Fitting a minibinder to the surface of NimA

How do you cover an oily patch of protein when charged groups sit right beside it? Nonpolar side chains favor being buried, while carboxylates resist losing their water unless a polar partner replaces it. That is the problem at this site on the nitroimidazole reductase NimA from Nocardioides, a member of the pyridoxamine 5'-phosphate oxidase superfamily.

The target sequence: MNVLGEAGTMTAEECWALLEDESFGRLAYRLVDEVHIVPIDYATSGRVVHVRTQSGNKLLAAALGSDVALEIDWRGEHEAWSVVARGHLRWLEPAERPPDVPEARPWVLEVASEVVELVPDAVEGRRFTWV

The starting binder, 94 residues long: HNYRFSALAIALREAIEKLRELLREGDLSRRERLAVELAIELFEYLLERFEEGRITPEKVEEYAERFFKKFGFTIEQLAEIFEEVIEAAERAAQ

The predicted pose of the binder on its target:
Amino acid sequence: MNVLGEAGTMTAEECWALLEDESFGRLAYRLVDEVHIVPIDYATSGRVVHVRTQSGNKLLAAALGSDVALEIDWRGEHEAWSVVARGHLRWLEPAERPPDVPEARPWVLEVASEVVELVPDAVEGRRFTWV
Amino acid sequence: HNYRFSALAIALREAIEKLRELLREGDLSRRERLAVELAIELFEYLLERFEEGRITPEKVEEYAERFFKKFGFTIEQLAEIFEEVIEAAERAAQ
Repeated sequence: MNVLGEAGTMTAEECWALLEDESFGRLAYRLVDEVHIVPIDYATSGRVVHVRTQSGNKLLAAALGSDVALEIDWRGEHEAWSVVARGHLRWLEPAERPPDVPEARPWVLEVASEVVELVPDAVEGRRFTWV
Repeated sequence: HNYRFSALAIALREAIEKLRELLREGDLSRRERLAVELAIELFEYLLERFEEGRITPEKVEEYAERFFKKFGFTIEQLAEIFEEVIEAAERAAQ
């Protein structure tokens, strides 16, 4: 049995279809000497990603122009895929905020008041199949 | 070591307090308030790591300058506070 299977690079259109179908991932960002990675809920609109946050670190990442990456993935019994969107965050004014940005996760029990926006410079994805 | 009592740590604490006073006295536009709140977040982040010996004075200077270039001219008091922190960081880096 060949367990290595097939791997393939996805097109930008395929990556965006998956980003649009999902709503949960990991956001990585650098602040000074540290790399941070956290789970996030997100929304998409017009190939742009929005995240609602109360976290000062994400807001600082936006203010400082830090490199960020959003990662999503899925794993099934015989296939998997991953998508990474890279870019920088922008802190949105209230008038710029889309109305459908997800709230912070329920276990926090706090209403996030700020929105950051990721307009990706690069979106790359991989798809794997195996037996 | 004694990073907590260094001139830079003192300058960062003083800057944070001045920024909090600006928020309390409250003659800020929404954008000005946002800039002040974010400056507090930055200085708290830098202070914590500097006191733990995890970042250098050069890093404090670099990130204070980066923020200042984006937001420092939002209000006059913000520029003064940032200049004091940047000068303290420069001296500490010498």

All structures and binding outcomes here come from computed predictions, not from measurements.

On the target, a short helix displays Leu59, Leu60, Ala63 and Leu64. Loops contribute Val32 and Trp91, with acidic Asp33 and Glu34 next to the former and Glu93 near the latter. The binder meets this surface with helices 2 and 3 and the loop between them. At each step, a script makes one mutation in the incumbent, the best design so far, and the two are compared.

1. Q: Going by the predictions, is L46H a mutation I'd regret ordering? A: Probably; predicted binding gets worse. Leu46, on binder helix 2, only grazes the target's Val32, yet with histidine there the model cannot place the binder reliably. So slight a contact hardly explains that. A polar ring may disturb the binder's own packing.

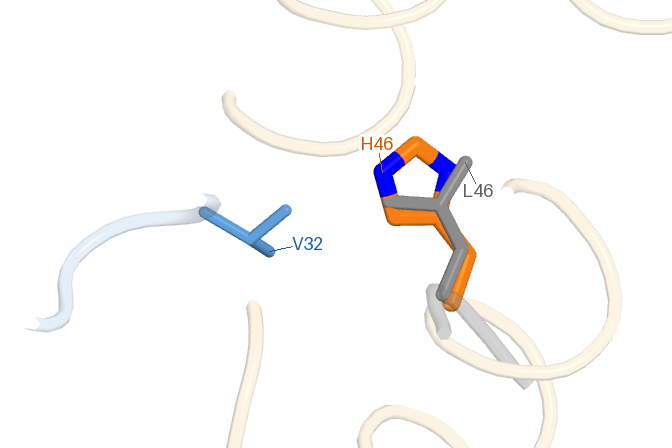
L46H near target Val32, with the old side chain in gray, the new one in orange and target residues in blue. Here and below, any dashes link polar atoms that lie close in one sampled model; a bond that most other predictions lack is treated as absent in the text.

2. Q: Is L38F predicted to be better, worse or a tie? A: A tie. Leu38, on binder helix 2, rests against target Leu59, Leu60 and Trp91. Phenylalanine keeps Leu59 and Trp91 but leaves Leu60, while binder Ile55 settles onto target Val32. This nonpolar patch apparently accepts a ring without rewarding it.

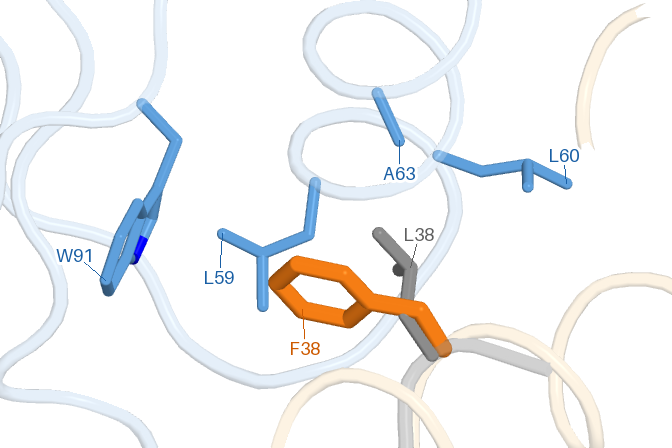
L38F beside target Leu59, Leu60, Ala63 and Trp91.

3. Q: Would F71M make a stronger or a weaker candidate in the model? A: Neither; it seems equivalent. Phe71, on binder helix 3, covers target Ala63. Flexible methionine does the same and also reaches Trp91, but the extra contact brings no predicted benefit.

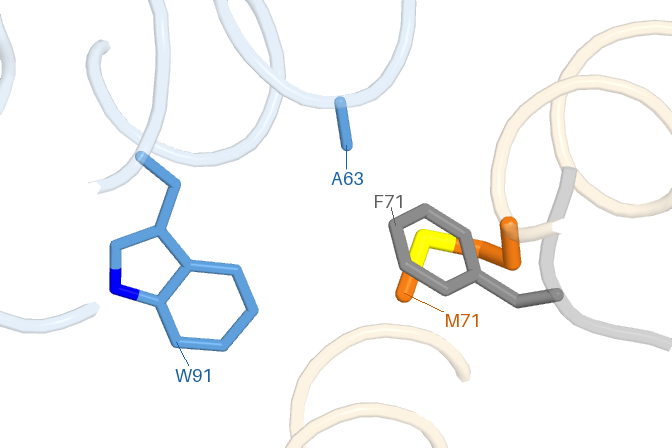
F71M next to target Ala63 and Trp91.

4. Q: Would I55K be a gain or a loss for predicted binding? A: A loss. Ile55, in the binder's connecting loop, brushes target Val32 and Asp33. Lysine might in principle pair with that aspartate, but no dependable complex emerges. Perhaps the branched, nonpolar isoleucine helps hold the loop in shape.

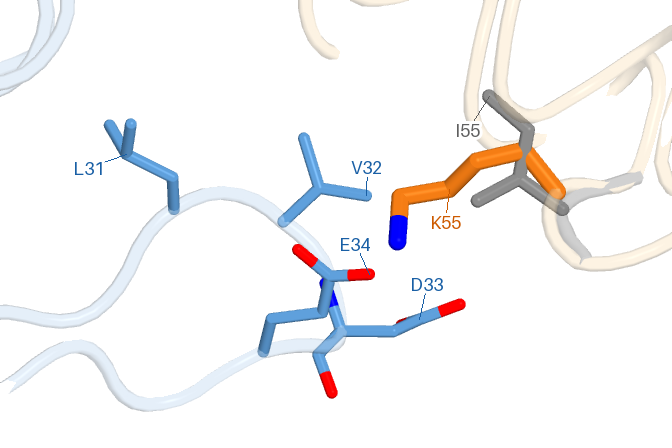
I55K, overlaid on the earlier design's pose, with target Leu31, Val32, Asp33 and Glu34.

5. Q: Hypothetically, would K59R make this binder worse or better? A: Neither, as modelled. Lys59, on binder helix 3, leans on target Val32, whereas arginine forms a salt bridge with Asp33. Exposed ion pairs compete with water, which may be why the exchange comes out even.

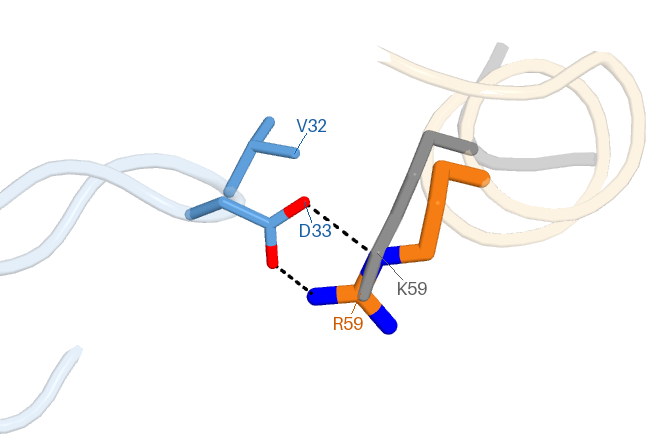
K59R near target Val32 and Asp33.

6. Q: Does E90K strengthen the binder's predicted hold? A: No, it stays roughly where it was. Position 90 lies on binder helix 4, where neither glutamate nor lysine makes lasting contact with the target. The charge reversal is probably too remote to matter.

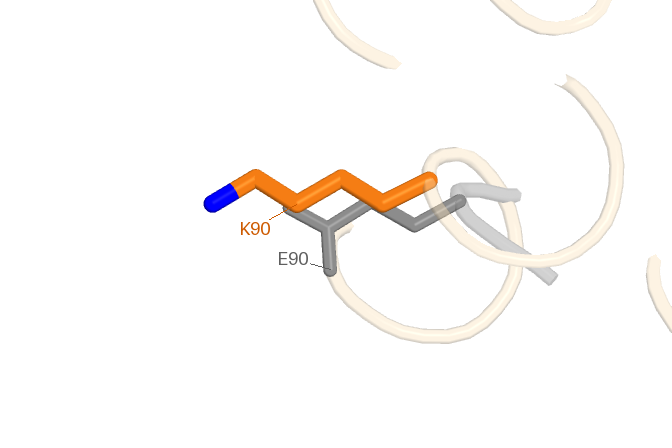
E90K, with no target residue near enough to draw.

7. Q: Would I regret ordering Y63H, binding-wise? A: Not really; predicted binding is unchanged. Tyr63, on binder helix 3, lies against target Val32 and Leu64, and histidine retains both. A smaller flat ring seems enough to cover them.

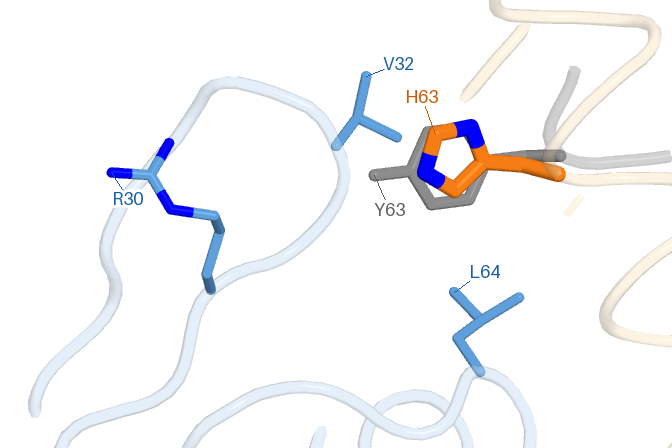
Y63H among target Arg30, Val32 and Leu64.

8. Q: Which tag does L42Q earn in the model: better, worse or tie? A: Worse. Leu42, on binder helix 2, packs against target Leu60, and with glutamine the binding arrangement becomes uncertain. The likely trouble is an amide pressed against hydrocarbon, which cannot replace the hydrogen bonds it makes in water.

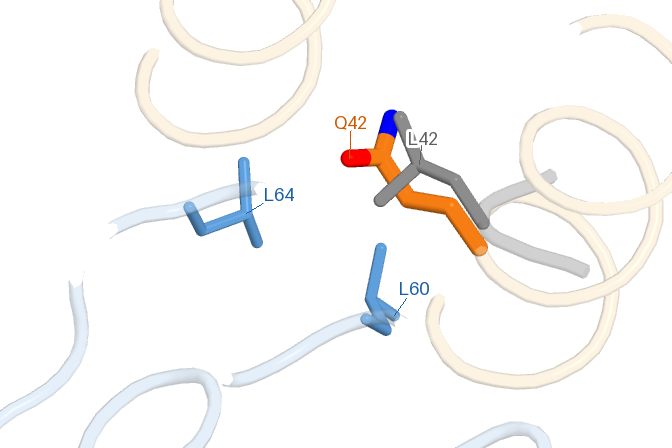
L42Q facing target Leu60 and Leu64.

9. Q: Is the R31K variant expected to bind more strongly or more weakly? A: It looks equivalent. Arg31, on binder helix 2, forms a salt bridge with target Glu93, and lysine preserves it. Binder Lys59 and Phe67 slip off target Val32 and Ala63, respectively, at no evident cost. Either positive side chain appears to serve.

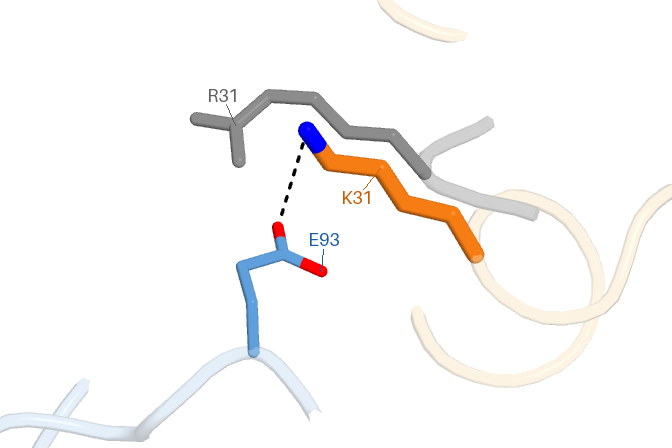
R31K opposite target Glu93.

10. Q: Does the model count K70Y as a gain or a loss? A: A gain. Lys70, on binder helix 3, touches only target Ala63. Tyrosine covers Ala62 as well and hydrogen-bonds to the backbone of target Trp91. A rigid ring with a polar tip plausibly suits these small alanines and the backbone beyond them. Elsewhere, binder Arg49 and Arg54 gain salt bridges to target Asp33, while binder Leu38 and Leu42 lose touch with target Leu60, so the effect may not be wholly local. K70Y is carried forward into the new incumbent.

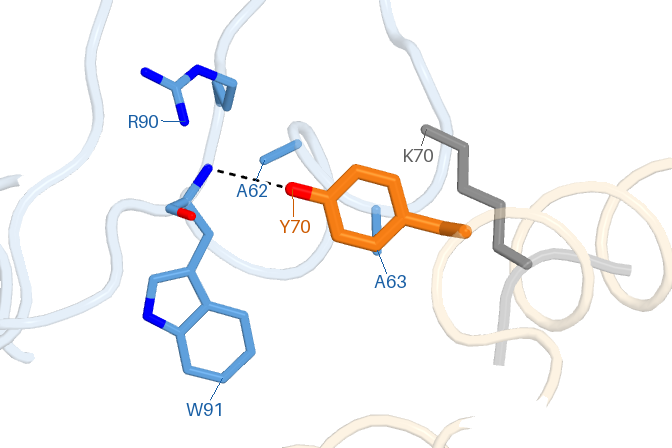
K70Y beside target Ala62, Ala63, Arg90 and Trp91.

11. Q: In principle, would Y70L leave the incumbent worse or better at binding? A: Far worse, by prediction. Leucine at this helix 3 position keeps target Ala63 but gives up Ala62 and the hydrogen bond to the Trp91 backbone. Binder Arg49 also parts from target Asp33. Since both lysine and leucine fall short, tyrosine's advantage probably lies in its shape and hydroxyl, beyond simple greasiness.

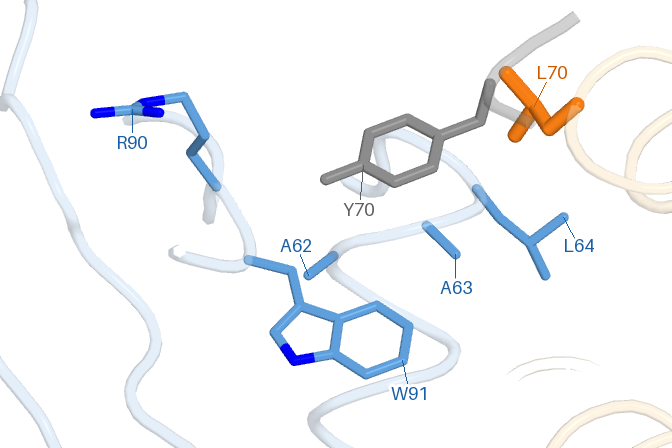
Y70L with target Ala62, Ala63, Leu64, Arg90 and Trp91.

12. Q: Does R31A tighten the modelled grip on the target? A: No, predicted binding gets weaker. In the incumbent, binder Arg31 lies against target Trp91 and Glu93 and pairs with the latter's charge. Alanine reaches neither, and contacts shift elsewhere too. Given the tie with lysine, this position seems to need a long, positive side chain.

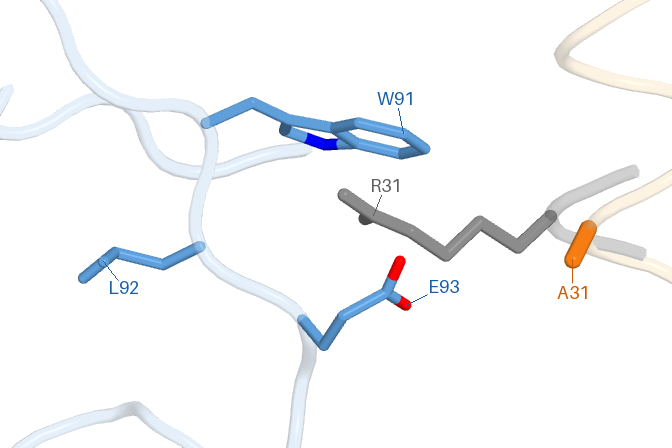
R31A near target Trp91, Leu92 and Glu93.

13. Q: On the computed evidence, would ordering R54Y be a cause for regret? A: Not really; binding is predicted to hold level. Arg54, in the binder's loop, forms salt bridges with target Asp33 and Glu34, while tyrosine merely skims Asp33. These ion pairs look dispensable, perhaps because water solvates the acids just as well.

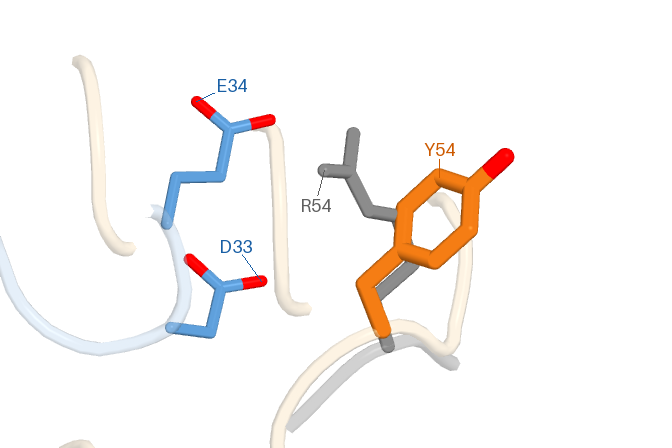
R54Y beside target Asp33 and Glu34.

14. Q: Better, worse or tie: what is the prediction for L46F? A: A tie. Binder Leu46 now packs against target Val32, whereas phenylalanine finds no persistent partner on the target. Binder Arg49 leaves target Asp33 and binder Lys59 pairs with it instead. Set beside histidine in step 1, this suggests that staying nonpolar matters more here than touching Val32.

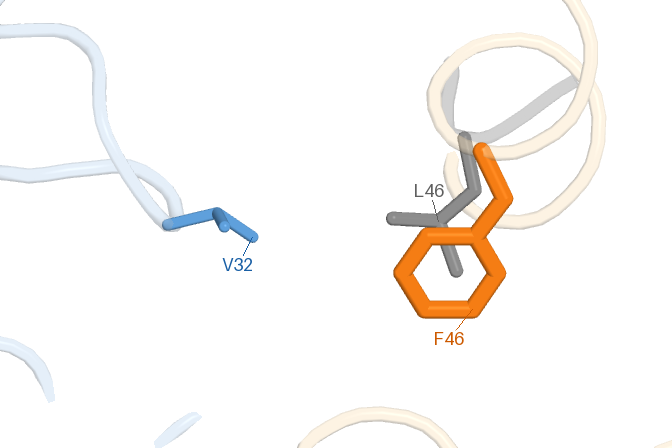
L46F near target Val32.

15. Q: Does F67M come out as a stronger or a weaker candidate? A: Neither; the predictions are about equal. Phe67, on binder helix 3, spans target Leu60, Ala63 and Leu64, and methionine keeps only Leu64. Binder Leu38 regains target Leu60, and binder Arg30 hydrogen-bonds to the backbone of target Ala112, which may make up the difference.

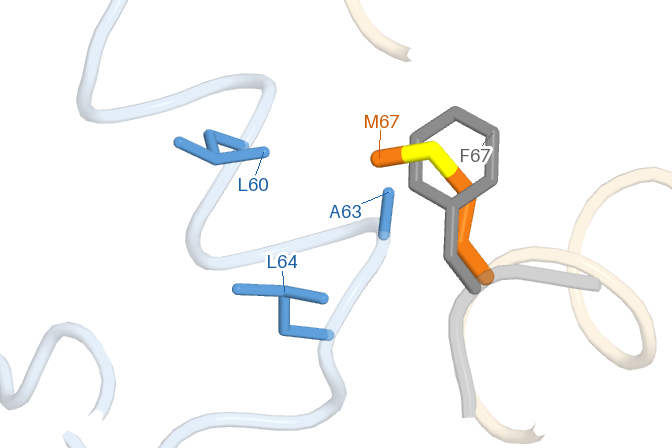
F67M against target Leu60, Ala63 and Leu64.

16. Q: For expected binding, is Y45I a gain or a loss? A: A gain. Tyr45, on binder helix 2, packs against target Leu31 and Val32 and hydrogen-bonds to Glu34 and the Leu31 backbone. Isoleucine keeps just the Val32 contact, while binder Glu41 comes to rest on target Leu60. The lost contacts do not explain an improvement; possibly a compact side chain lets the helix sit more comfortably. Y45I joins K70Y in the incumbent.

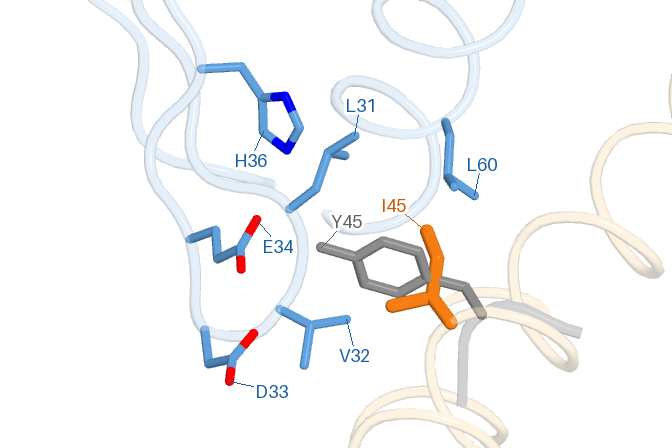
Y45I among target Leu31, Val32, Asp33, Glu34, His36 and Leu60.

17. Q: Suppose we make F73V: is the modelled binding worse or better? A: Neither. Position 73, in the binder loop after helix 3, has no stable target contact as either phenylalanine or valine. Binder Ile55 drifts off target Val32 and Asp33 without an apparent penalty.

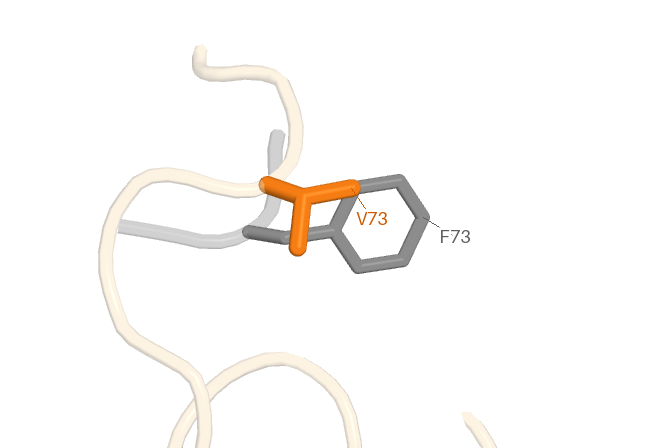
F73V, with no target residue within drawing range.

18. Q: Does R66F firm up the predicted hold on the target? A: No, predicted binding gets much weaker. Arg66, on binder helix 3, packs against target Leu64 and hydrogen-bonds to its backbone, near the end of the target helix, where carbonyls often lack partners. Phenylalanine keeps the packing but cannot donate that bond, a likely cause of the drop. Binder Leu46 and Ile55 also lose contact with target Val32.

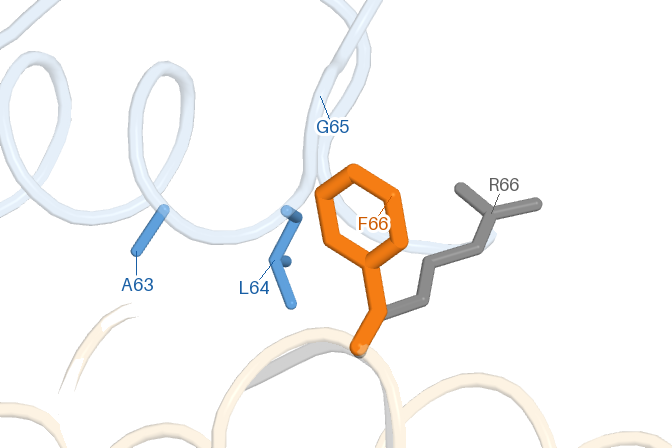
R66F beside target Ala63, Leu64 and Gly65.

The best design overall is Y45I+K70Y. It has a confidently modelled interface and is predicted to bind far better than the starting binder.

Its sequence: HNYRFSALAIALREAIEKLRELLREGDLSRRERLAVELAIELFEILLERFEEGRITPEKVEEYAERFFKYFGFTIEQLAEIFEEVIEAAERAAQ

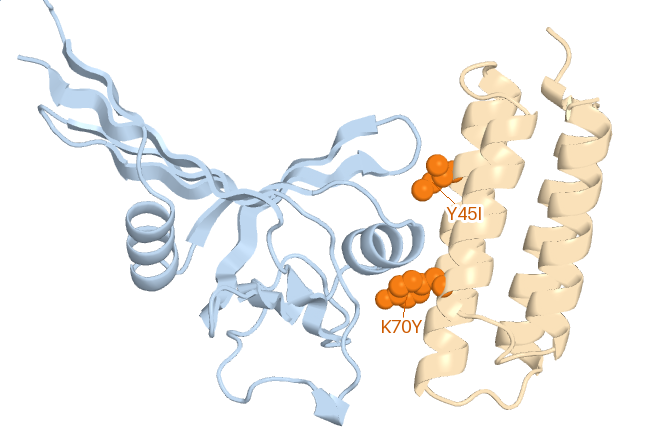
The final complex, with the target in pale blue, the binder in pale orange and the side chains that differ from the start as orange spheres.

So what does this target want? The predictions favor a nonpolar center, with binder positions 38, 42, 67 and 71 covering target Leu59, Leu60, Ala63, Leu64 and Trp91. Conservative nonpolar swaps are tolerated at 38, 67 and 71. Around target Val32, they favor isoleucine over tyrosine at binder position 45, leucine or phenylalanine at 46 and isoleucine at 55, with either tyrosine or histidine at 63.

Around that center, the predictions favor particular polar partners: binder Tyr70 reaching the backbone of target Trp91, binder Arg66 meeting the backbone of target Leu64, and arginine or lysine at binder position 31 facing target Glu93. Adding or removing salt bridges to target Asp33 and Glu34 through binder positions 54 and 59 makes little computed difference.

The changes to avoid, as modelled, are polar or charged replacements at binder positions 42, 46 and 55, a short side chain at 31, and above all purely nonpolar replacements at 66 and 70 that give up the hydrogen bonds to the target's backbone.